The starting design is a 119-residue nanobody that sits against a largely helical patch of its target, an RNA-binding protein from Actinomycetes, using all three CDR loops and part of its framework. All structures and binding effects here are predicted, not measured. Numbering is sequential along each chain, not by an antibody scheme.

Target sequence: MVSRLVSDRGWNESVTSARVFAQWARLVGEDVAEHAQPVALKDGELTVRASSTAWATQLRLLQGKLLHKIAAGVGNGVVKRMRIQGPTAPSWRKGPRHVPGRGPRDTYG

Starting nanobody: QVQLVESGGGLVQAGGSLRLSCAASGITLSNYVVGWYRQAPGKERELVAGINDDGSYIYYADSVKGRFTISRDNAKNTVYLQMNSLKPEDTAVYYCAAFILDDGFTQYWGQGTQVTVSS

The two are predicted to dock like this:
């Protein structure tokens, strides 16, 4: 309606970023949305965090399909590429003398 | 009805080779992302190789990179996994899976084929 009242570039990116996040499940489908959440959209790169390493690898193989579905919902050029991250480990470290940690156990998480 | 049927598994000595086949019926496999997964006893199923629908992206797990090759034969509606320089840690049941994302996420799985690599 009045979207031309702010900086065109900044306003458009903020509005389209909000649409990607707000409409995530509708854009990618419930199955994907259950296992993947958008984290950030910067310079056309959408960062998505998967709930497990297995899902992260599947989503990387599906990147083309995901980008196509997003473009169909919010327009071409909004999301140009994806970066898929696995789950955040609770704490990993390689610090050798730390006491509480042990090898990774949350990589499948 | 959709079926994925794996074949080519068996017992092989370390350093040997096997070629797995995943033949599909009921779908045109070239329209699907196809992955080879494996599951060893007591471990989670892991993706070892994958190929997207147009072949522009191929994935290999670090543990098999340089040794395994995934490929398609669209005329036979079949995807292959060539496994070279096999190691005992490659012992697992290998599964073929086909994925598509259209109106929703759809996946099909084969029943698996056993690969056993002896020292």
């Amino acid at each position: 309606m009045v979207s031309r009242l702010v900086s065109d570039r900044g306003w458009n990116e903020s509005v389209t970023s909000a649409r990607v996040f707000a409409q995530w499940a509708r854009l990618v489908g419930e199955d994907v949305a259950e296992h993947a959440q958008p984290v950030a959209l910067k310079d056309g790169e959408l960062t998505v965090r998967a709930s497990s390493t297995a899902w992260a690898t599947q989503l990387r193989l599906l990147q083309g399909k995901l980008l196509h579905k997003i473009a169909a919902g919010v327009g071409n050029g909004v999301v140009k590429r994806m970066r898929i991250q696995g789950p955040t480990a609770p704490s990993w470290r390689k610090g050798p003398r730390h006491v509480p940690g042990r090898g990774p156990r949350d990589t499948y998480g | 009805q959709v079926q994925l049927v794996e074949s080519g598994g068996g017992l092989v000595q370390a350093g040997g080779s096997l070629r797995l086949s995943c033949a599909a019926s009921g779908i045109t496999l070239s329209n699907y992302v196809v992955g080879w997964y494996r599951q060893a006893p007591g471990k989670e199923r892991e993706l070892v190789a994958g190929i997207n629908d147009d072949g522009s992206y191929i994935y290999y797990a670090d543990s098999v990179k340089g040794r395994f090759t995934i490929s398609r034969d669209n005329a036979k509606n079949t995807v292959y996994l060539q496994m070279n320089s096999l190691k005992p840690e490659d012992t697992a049941v290998y599964y073929c899976a086909a994925f598509i994302l259209d109106d929703g996420f759809t996946q099909y799985w084969g029943q698996g084929t056993q690969v056993t690599v002896s020292s």

The binder's Val33, Leu47 and Tyr57 gather around target Leu61, while its Tyr59 rests on target Thr57 and its Asp53 forms a salt bridge with target Lys65. In CDR3, Phe99 meets target Gln58, Leu101 lies among target Val32, Lys65, Leu66 and Lys69, and Phe105 covers target Asp31, Trp55 and Leu62. A backbone hydrogen bond links binder Asp102 to target Lys69. This is the first working design, and every mutation is made in the binder.

Step 1 changes tyrosine 57 to leucine in CDR2 and is expected to enhance affinity. The tyrosine lies against target Leu61, whereas the leucine meets target Gln63, and binder Tyr59 picks up contact with target Leu61. The smaller side chain may let its aromatic neighbour settle onto that hydrophobic surface. Leu57 enters the working design.

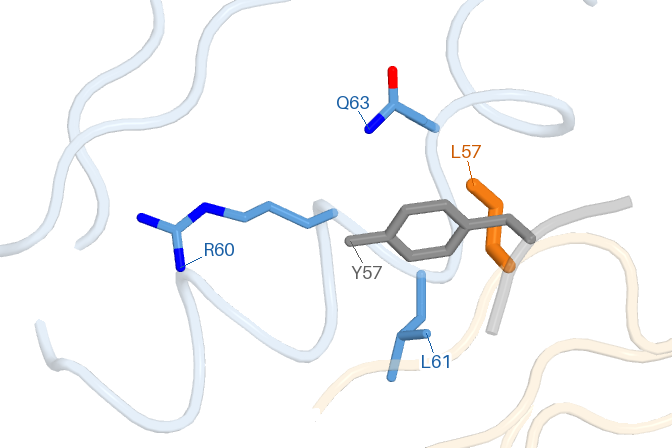
Tyrosine 57 to leucine, with the old side chain in gray, the new one in orange, and target Arg60, Leu61 and Gln63 in blue. Only one of the repeated predictions is pictured each time, with dashes for its possible hydrogen bonds; the text goes by what most predictions agree on, which may be fewer bonds.

Step 2, glutamine 107 to serine in CDR3, is expected to leave affinity about the same. Neither side chain holds a lasting contact with the target, which may explain the indifference, although the nanobody shifts and its Asn52 comes against target Leu61. Gln107 stays.

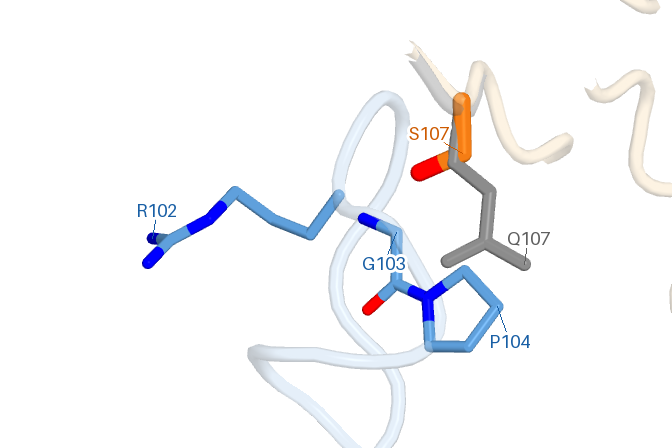
Glutamine 107 to serine with target Arg102, Gly103 and Pro104, the old binder superimposed on the new pose.

Step 3 combines leucine 57 to valine and tyrosine 59 to methionine in CDR2 with aspartate 103 to glutamate in CDR3, and is expected to reduce affinity. Val57 gives up target Gln63 and only grazes target Leu61. Met59 keeps target Leu61 but trades target Thr57 for Arg60, and residue 103 remains at the fringe of target Lys69. Shorter reach at 57 or the missing ring at 59 could be responsible. The set is dropped.

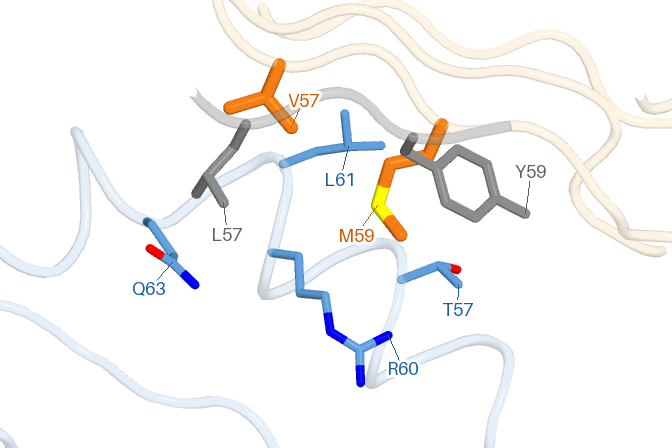
Tyrosine 59 to methionine and leucine 57 to valine beside target Thr57, Arg60, Leu61 and Gln63.

In step 4, glycine 50 to asparagine, leucine 57 to tyrosine and aspartate 102 to glutamate are together expected to reduce affinity sharply. The variant cannot be placed reliably, so its contacts are unknown. Binder Gly50, in CDR2, lies just within reach of target Leu61 and may have no room for a side chain. However, the other mutations disturb residues that contact target Gln63 and Lys69, so the cause stays open. None is kept.

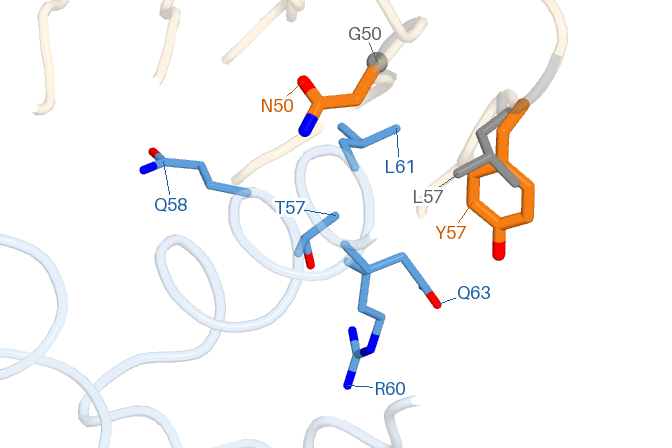
Leucine 57 to tyrosine and glycine 50 to asparagine, overlaid on the earlier pose near target Thr57, Gln58, Leu61 and Gln63.

Step 5 takes phenylalanine 105 to tyrosine in CDR3, with little change expected in affinity. The ring still covers target Asp31, Trp55 and Leu62, and the tyrosine adds a hydrogen bond to target Gln58. That bond may only repay the cost of taking a hydroxyl out of water. The working design retains Phe105.

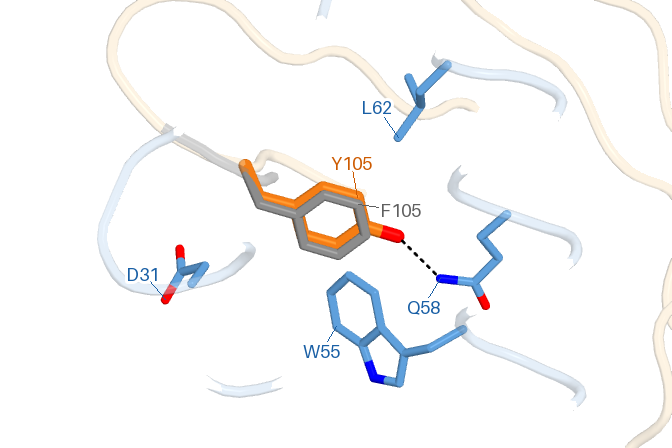
Phenylalanine 105 to tyrosine among target Asp31, Trp55, Gln58 and Leu62.

Step 6 makes aspartate 103 to glutamate alone, and affinity is expected to hold steady. Either acid only brushes target Lys69, so extra length brings no new contact. This suggests that the loss in step 3 comes from its CDR2 mutations. Asp103 remains.

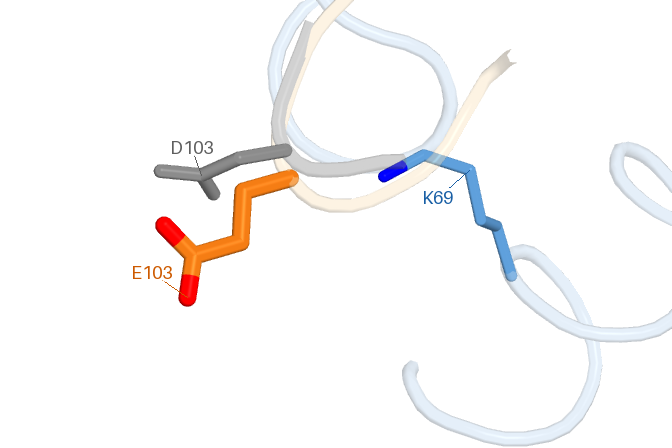
Aspartate 103 to glutamate near target Lys69.

Step 7, leucine 101 to aspartate in CDR3, is expected to reduce affinity greatly. The leucine nestles among target Val32, Leu66, Lys65 and Lys69, while the aspartate variant has no dependable pose. Nearby lysines might seem to invite an acid, but their long hydrocarbon stems probably help form a greasy pocket where burying a charge is costly. Leu101 stays.

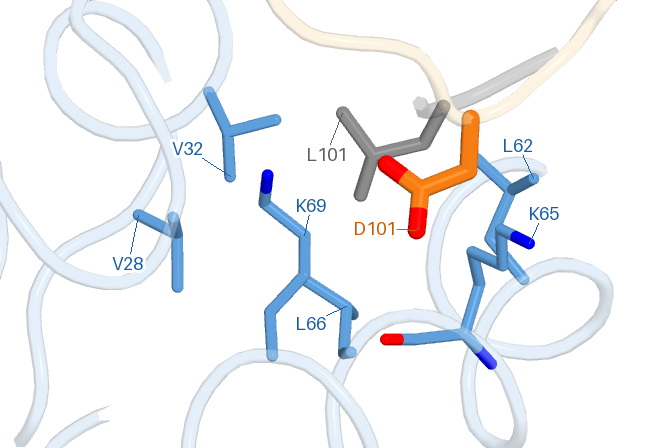
Leucine 101 to aspartate, overlaid on the earlier pose among target Val32, Leu62, Lys65, Leu66 and Lys69.

Step 8, isoleucine 100 to threonine in CDR3, is expected to enhance affinity. The isoleucine scarcely reaches target Leu62, whereas the threonine rests against target Lys65. Binder Asp102 gains a salt bridge to that lysine and loses its backbone hydrogen bond to target Lys69, and binder Leu101 leaves target Val32. A smaller, more polar residue may help the loop close around target Lys65. Thr100 is carried forward.

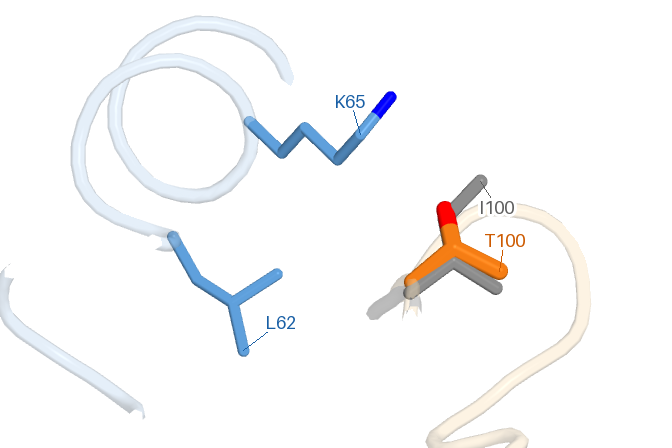
Isoleucine 100 to threonine with target Leu62 and Lys65, the old binder superimposed on the new pose.

Step 9 joins asparagine 31 to tryptophan in CDR1 with threonine 100 to glutamine and leucine 101 to phenylalanine, a set expected to reduce affinity steeply. Target Lys65 loses its backbone hydrogen bond with binder residue 31, its packing with residue 100 and its salt bridge with Asp102. Phe101 gains target Val32 but loses target Leu62 and Lys69, and binder Leu57 leaves target Gln63. Binder Asp102 regains its backbone bond to target Lys69. The three bulkier residues may jointly loosen the fit around target Lys65, and all are discarded.

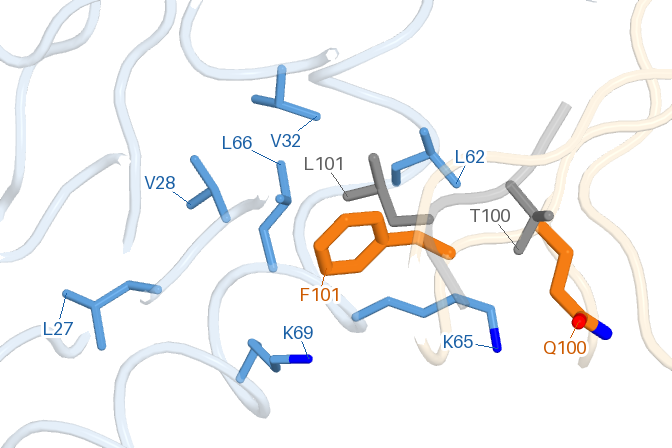
Leucine 101 to phenylalanine and threonine 100 to glutamine beside target Val32, Leu62, Lys65, Leu66 and Lys69.

In step 10, aspartate 53 to serine, threonine 100 to glycine and phenylalanine 105 to leucine are expected to reduce affinity by a wide margin. The pose shifts, and target Lys65 loses its salt bridges to binder residues 53 and 102. Gly100 holds no lasting contact, and Leu105 keeps target Asp31 and Trp55 but misses target Leu62. Lost charge pairing and thinner packing could both contribute. The working design is unchanged.

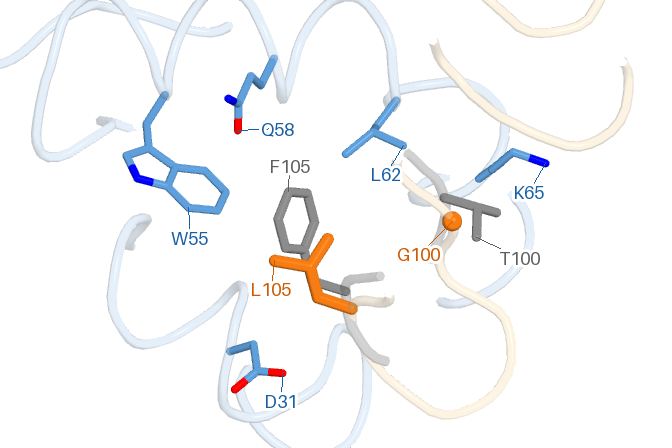
Phenylalanine 105 to leucine and threonine 100 to glycine with target Asp31, Trp55, Gln58, Leu62 and Lys65.

Step 11 changes asparagine 52 to lysine in CDR2 and is expected to reduce affinity severely. The asparagine lightly touches target Leu61, and with lysine no reliable pose emerges. A long, positive side chain may crowd this spot or be repelled by the target's nearby basic residues. Asn52 is retained.

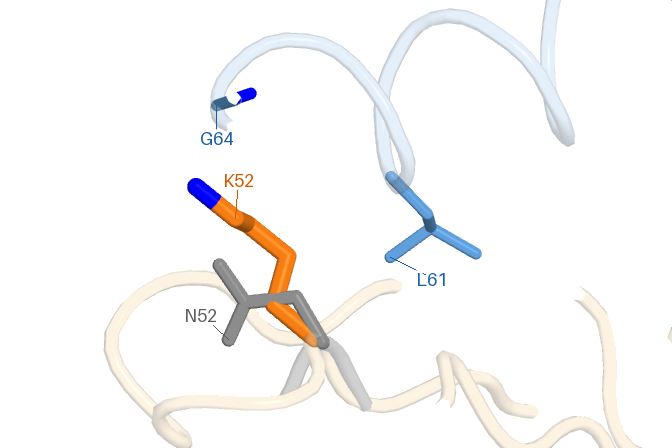
Asparagine 52 to lysine, overlaid on the earlier pose near target Leu61 and Gly64.

Step 12 combines asparagine 31 to aspartate and tyrosine 32 to phenylalanine in CDR1 with glutamine 107 to methionine, and is expected to enhance affinity. Binder residue 31 keeps its backbone hydrogen bond to target Lys65, and neither ring at 32 holds a steady contact. Gln107, which by now hydrogen-bonds to target Gln58, becomes a methionine that only skims it. These contacts do not explain the gain, though another acid near target Lys65 may help. All three mutations join the working design.

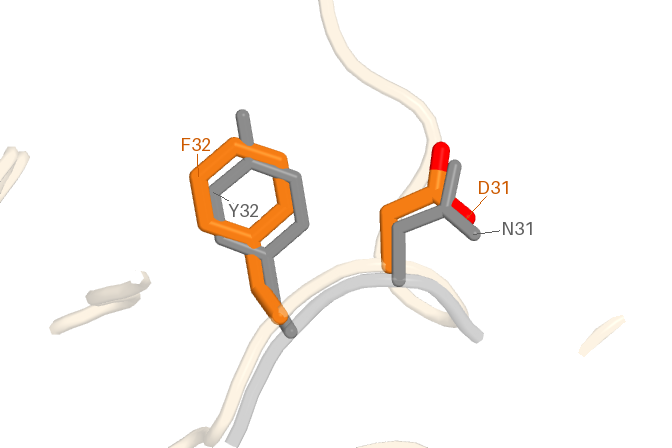
Asparagine 31 to aspartate and tyrosine 32 to phenylalanine, with no target residue near enough to draw.

With leucine 101 to tyrosine, step 13 is expected to reduce affinity. The tyrosine keeps the leucine's contacts with target Leu62, Lys65, Leu66 and Lys69, adds target Val28 and Val32, and hydrogen-bonds to the backbone of target Val28 and Gly29. The richer contacts do not account for the loss; perhaps fitting the large ring strains the loop. Leu101 remains.

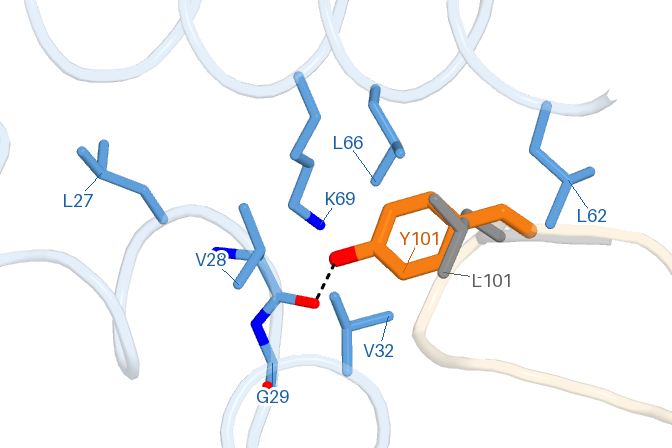
Leucine 101 to tyrosine among target Val28, Gly29, Val32, Leu62, Leu66 and Lys69.

Step 14, valine 33 to tryptophan in CDR1, is expected to reduce affinity drastically. The valine sits directly against target Leu61 and Leu62, and the tryptophan variant cannot be placed with confidence. The indole is probably too large for a spot where the two proteins already meet. Val33 stays.

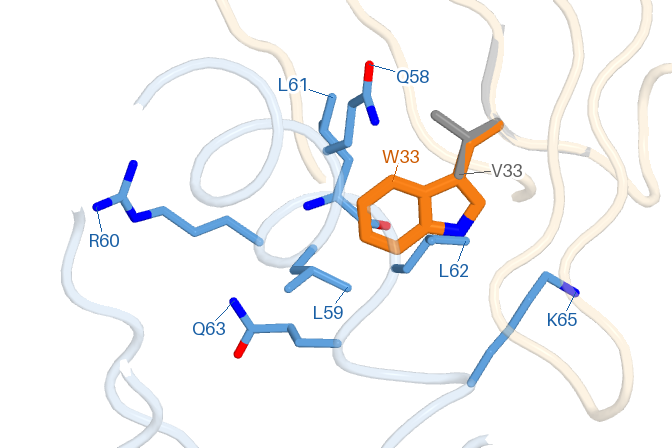
Valine 33 to tryptophan, overlaid on the earlier pose near target Gln58, Leu61, Leu62 and Lys65.

Step 15 takes threonine 100 to alanine, which is expected to reduce affinity. The alanine loses the packing against target Lys65 and only grazes target Leu62, and the nanobody shifts. Smallness alone therefore seems not to explain step 8: threonine's intermediate size or its hydroxyl may matter. Thr100 is kept.

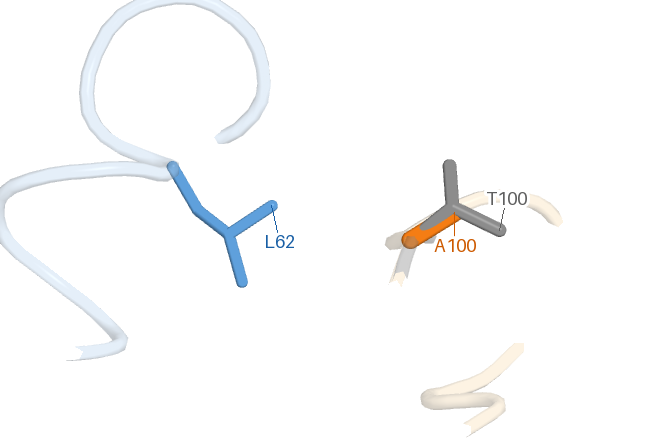
Threonine 100 to alanine with target Leu62, the old binder superimposed on the new pose.

For step 16, leucine 57 to isoleucine, affinity is expected to be about unchanged. The leucine now touches both target Leu61 and Gln63. The isoleucine keeps only the former, while binder Leu101 gains a backbone hydrogen bond to target Lys69. The two similarly hydrophobic isomers appear roughly interchangeable here, and Leu57 stays.

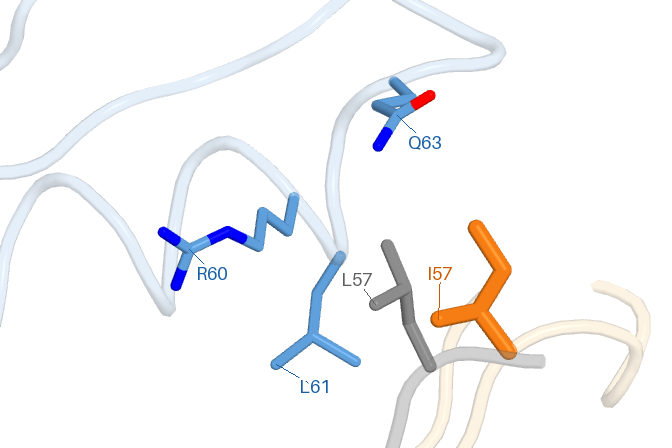
Leucine 57 to isoleucine beside target Arg60, Leu61 and Gln63.

In step 17, glycine 50 to lysine, aspartate 53 to tyrosine and leucine 57 to aspartate, all in CDR2, are expected to reduce affinity heavily. The nanobody adopts a different pose, with Lys50 against target Trp11 and no lasting contact from Tyr53 or Asp57. Removing a salt bridge to target Lys65 while placing charges beside target Leu61 probably spoils the original fit. The set is not adopted.

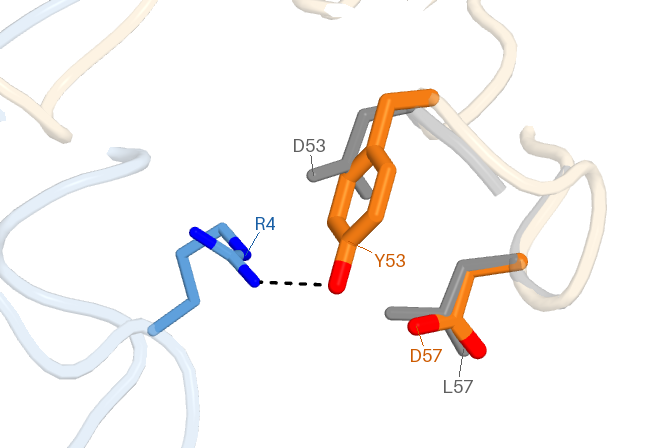
Aspartate 53 to tyrosine and leucine 57 to aspartate with target Arg4, the old binder superimposed on the new pose.

The best design overall is the one from step 12, carrying asparagine 31 to aspartate, tyrosine 32 to phenylalanine, tyrosine 57 to leucine, isoleucine 100 to threonine and glutamine 107 to methionine. Together these are expected to enhance affinity greatly over the start, and the interface is predicted with confidence.

Final nanobody: QVQLVESGGGLVQAGGSLRLSCAASGITLSDFVVGWYRQAPGKERELVAGINDDGSLIYYADSVKGRFTISRDNAKNTVYLQMNSLKPEDTAVYYCAAFTLDDGFTMYWGQGTQVTVSS

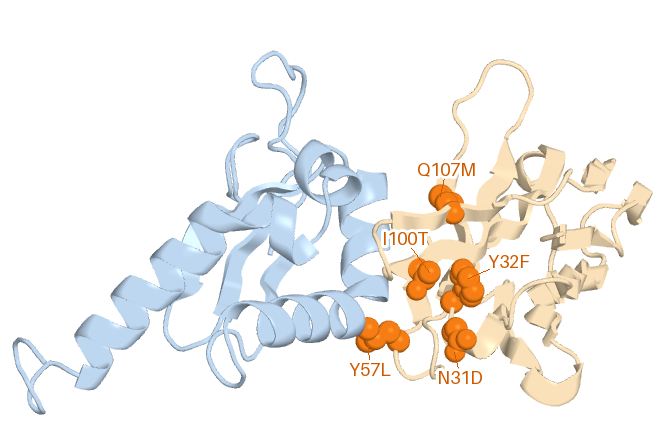
The whole final complex, with the target in pale blue, the binder in pale orange and side chains that differ from the start as orange spheres.

The predictions favor a binder that covers target Leu61 and Leu62 with modestly sized hydrophobic side chains: valine at 33, leucine or isoleucine at 57, and leucine at 101. Aromatic residues extend this surface, with binder Tyr59 on target Thr57 and Leu61, Phe99 on target Gln58 and Leu62, and phenylalanine or tyrosine at 105 on target Asp31, Trp55 and Leu62. From the framework, Tyr37 hydrogen-bonds to target Gln58 and Leu47 meets target Thr57.

They also favor polar and acidic partners for the target's lysines. Target Lys65 has a salt bridge with binder Asp53, packing from Thr100 and a backbone hydrogen bond with binder Asp31, while binder Asp102 ends with a backbone hydrogen bond to target Lys69. Single mutations argue against tryptophan at 33, lysine at 52, alanine at 100, and aspartate or tyrosine at 101. Combined mutations suggest, less directly, leaving binder Gly50 and Asp53 alone and keeping charge away from position 57.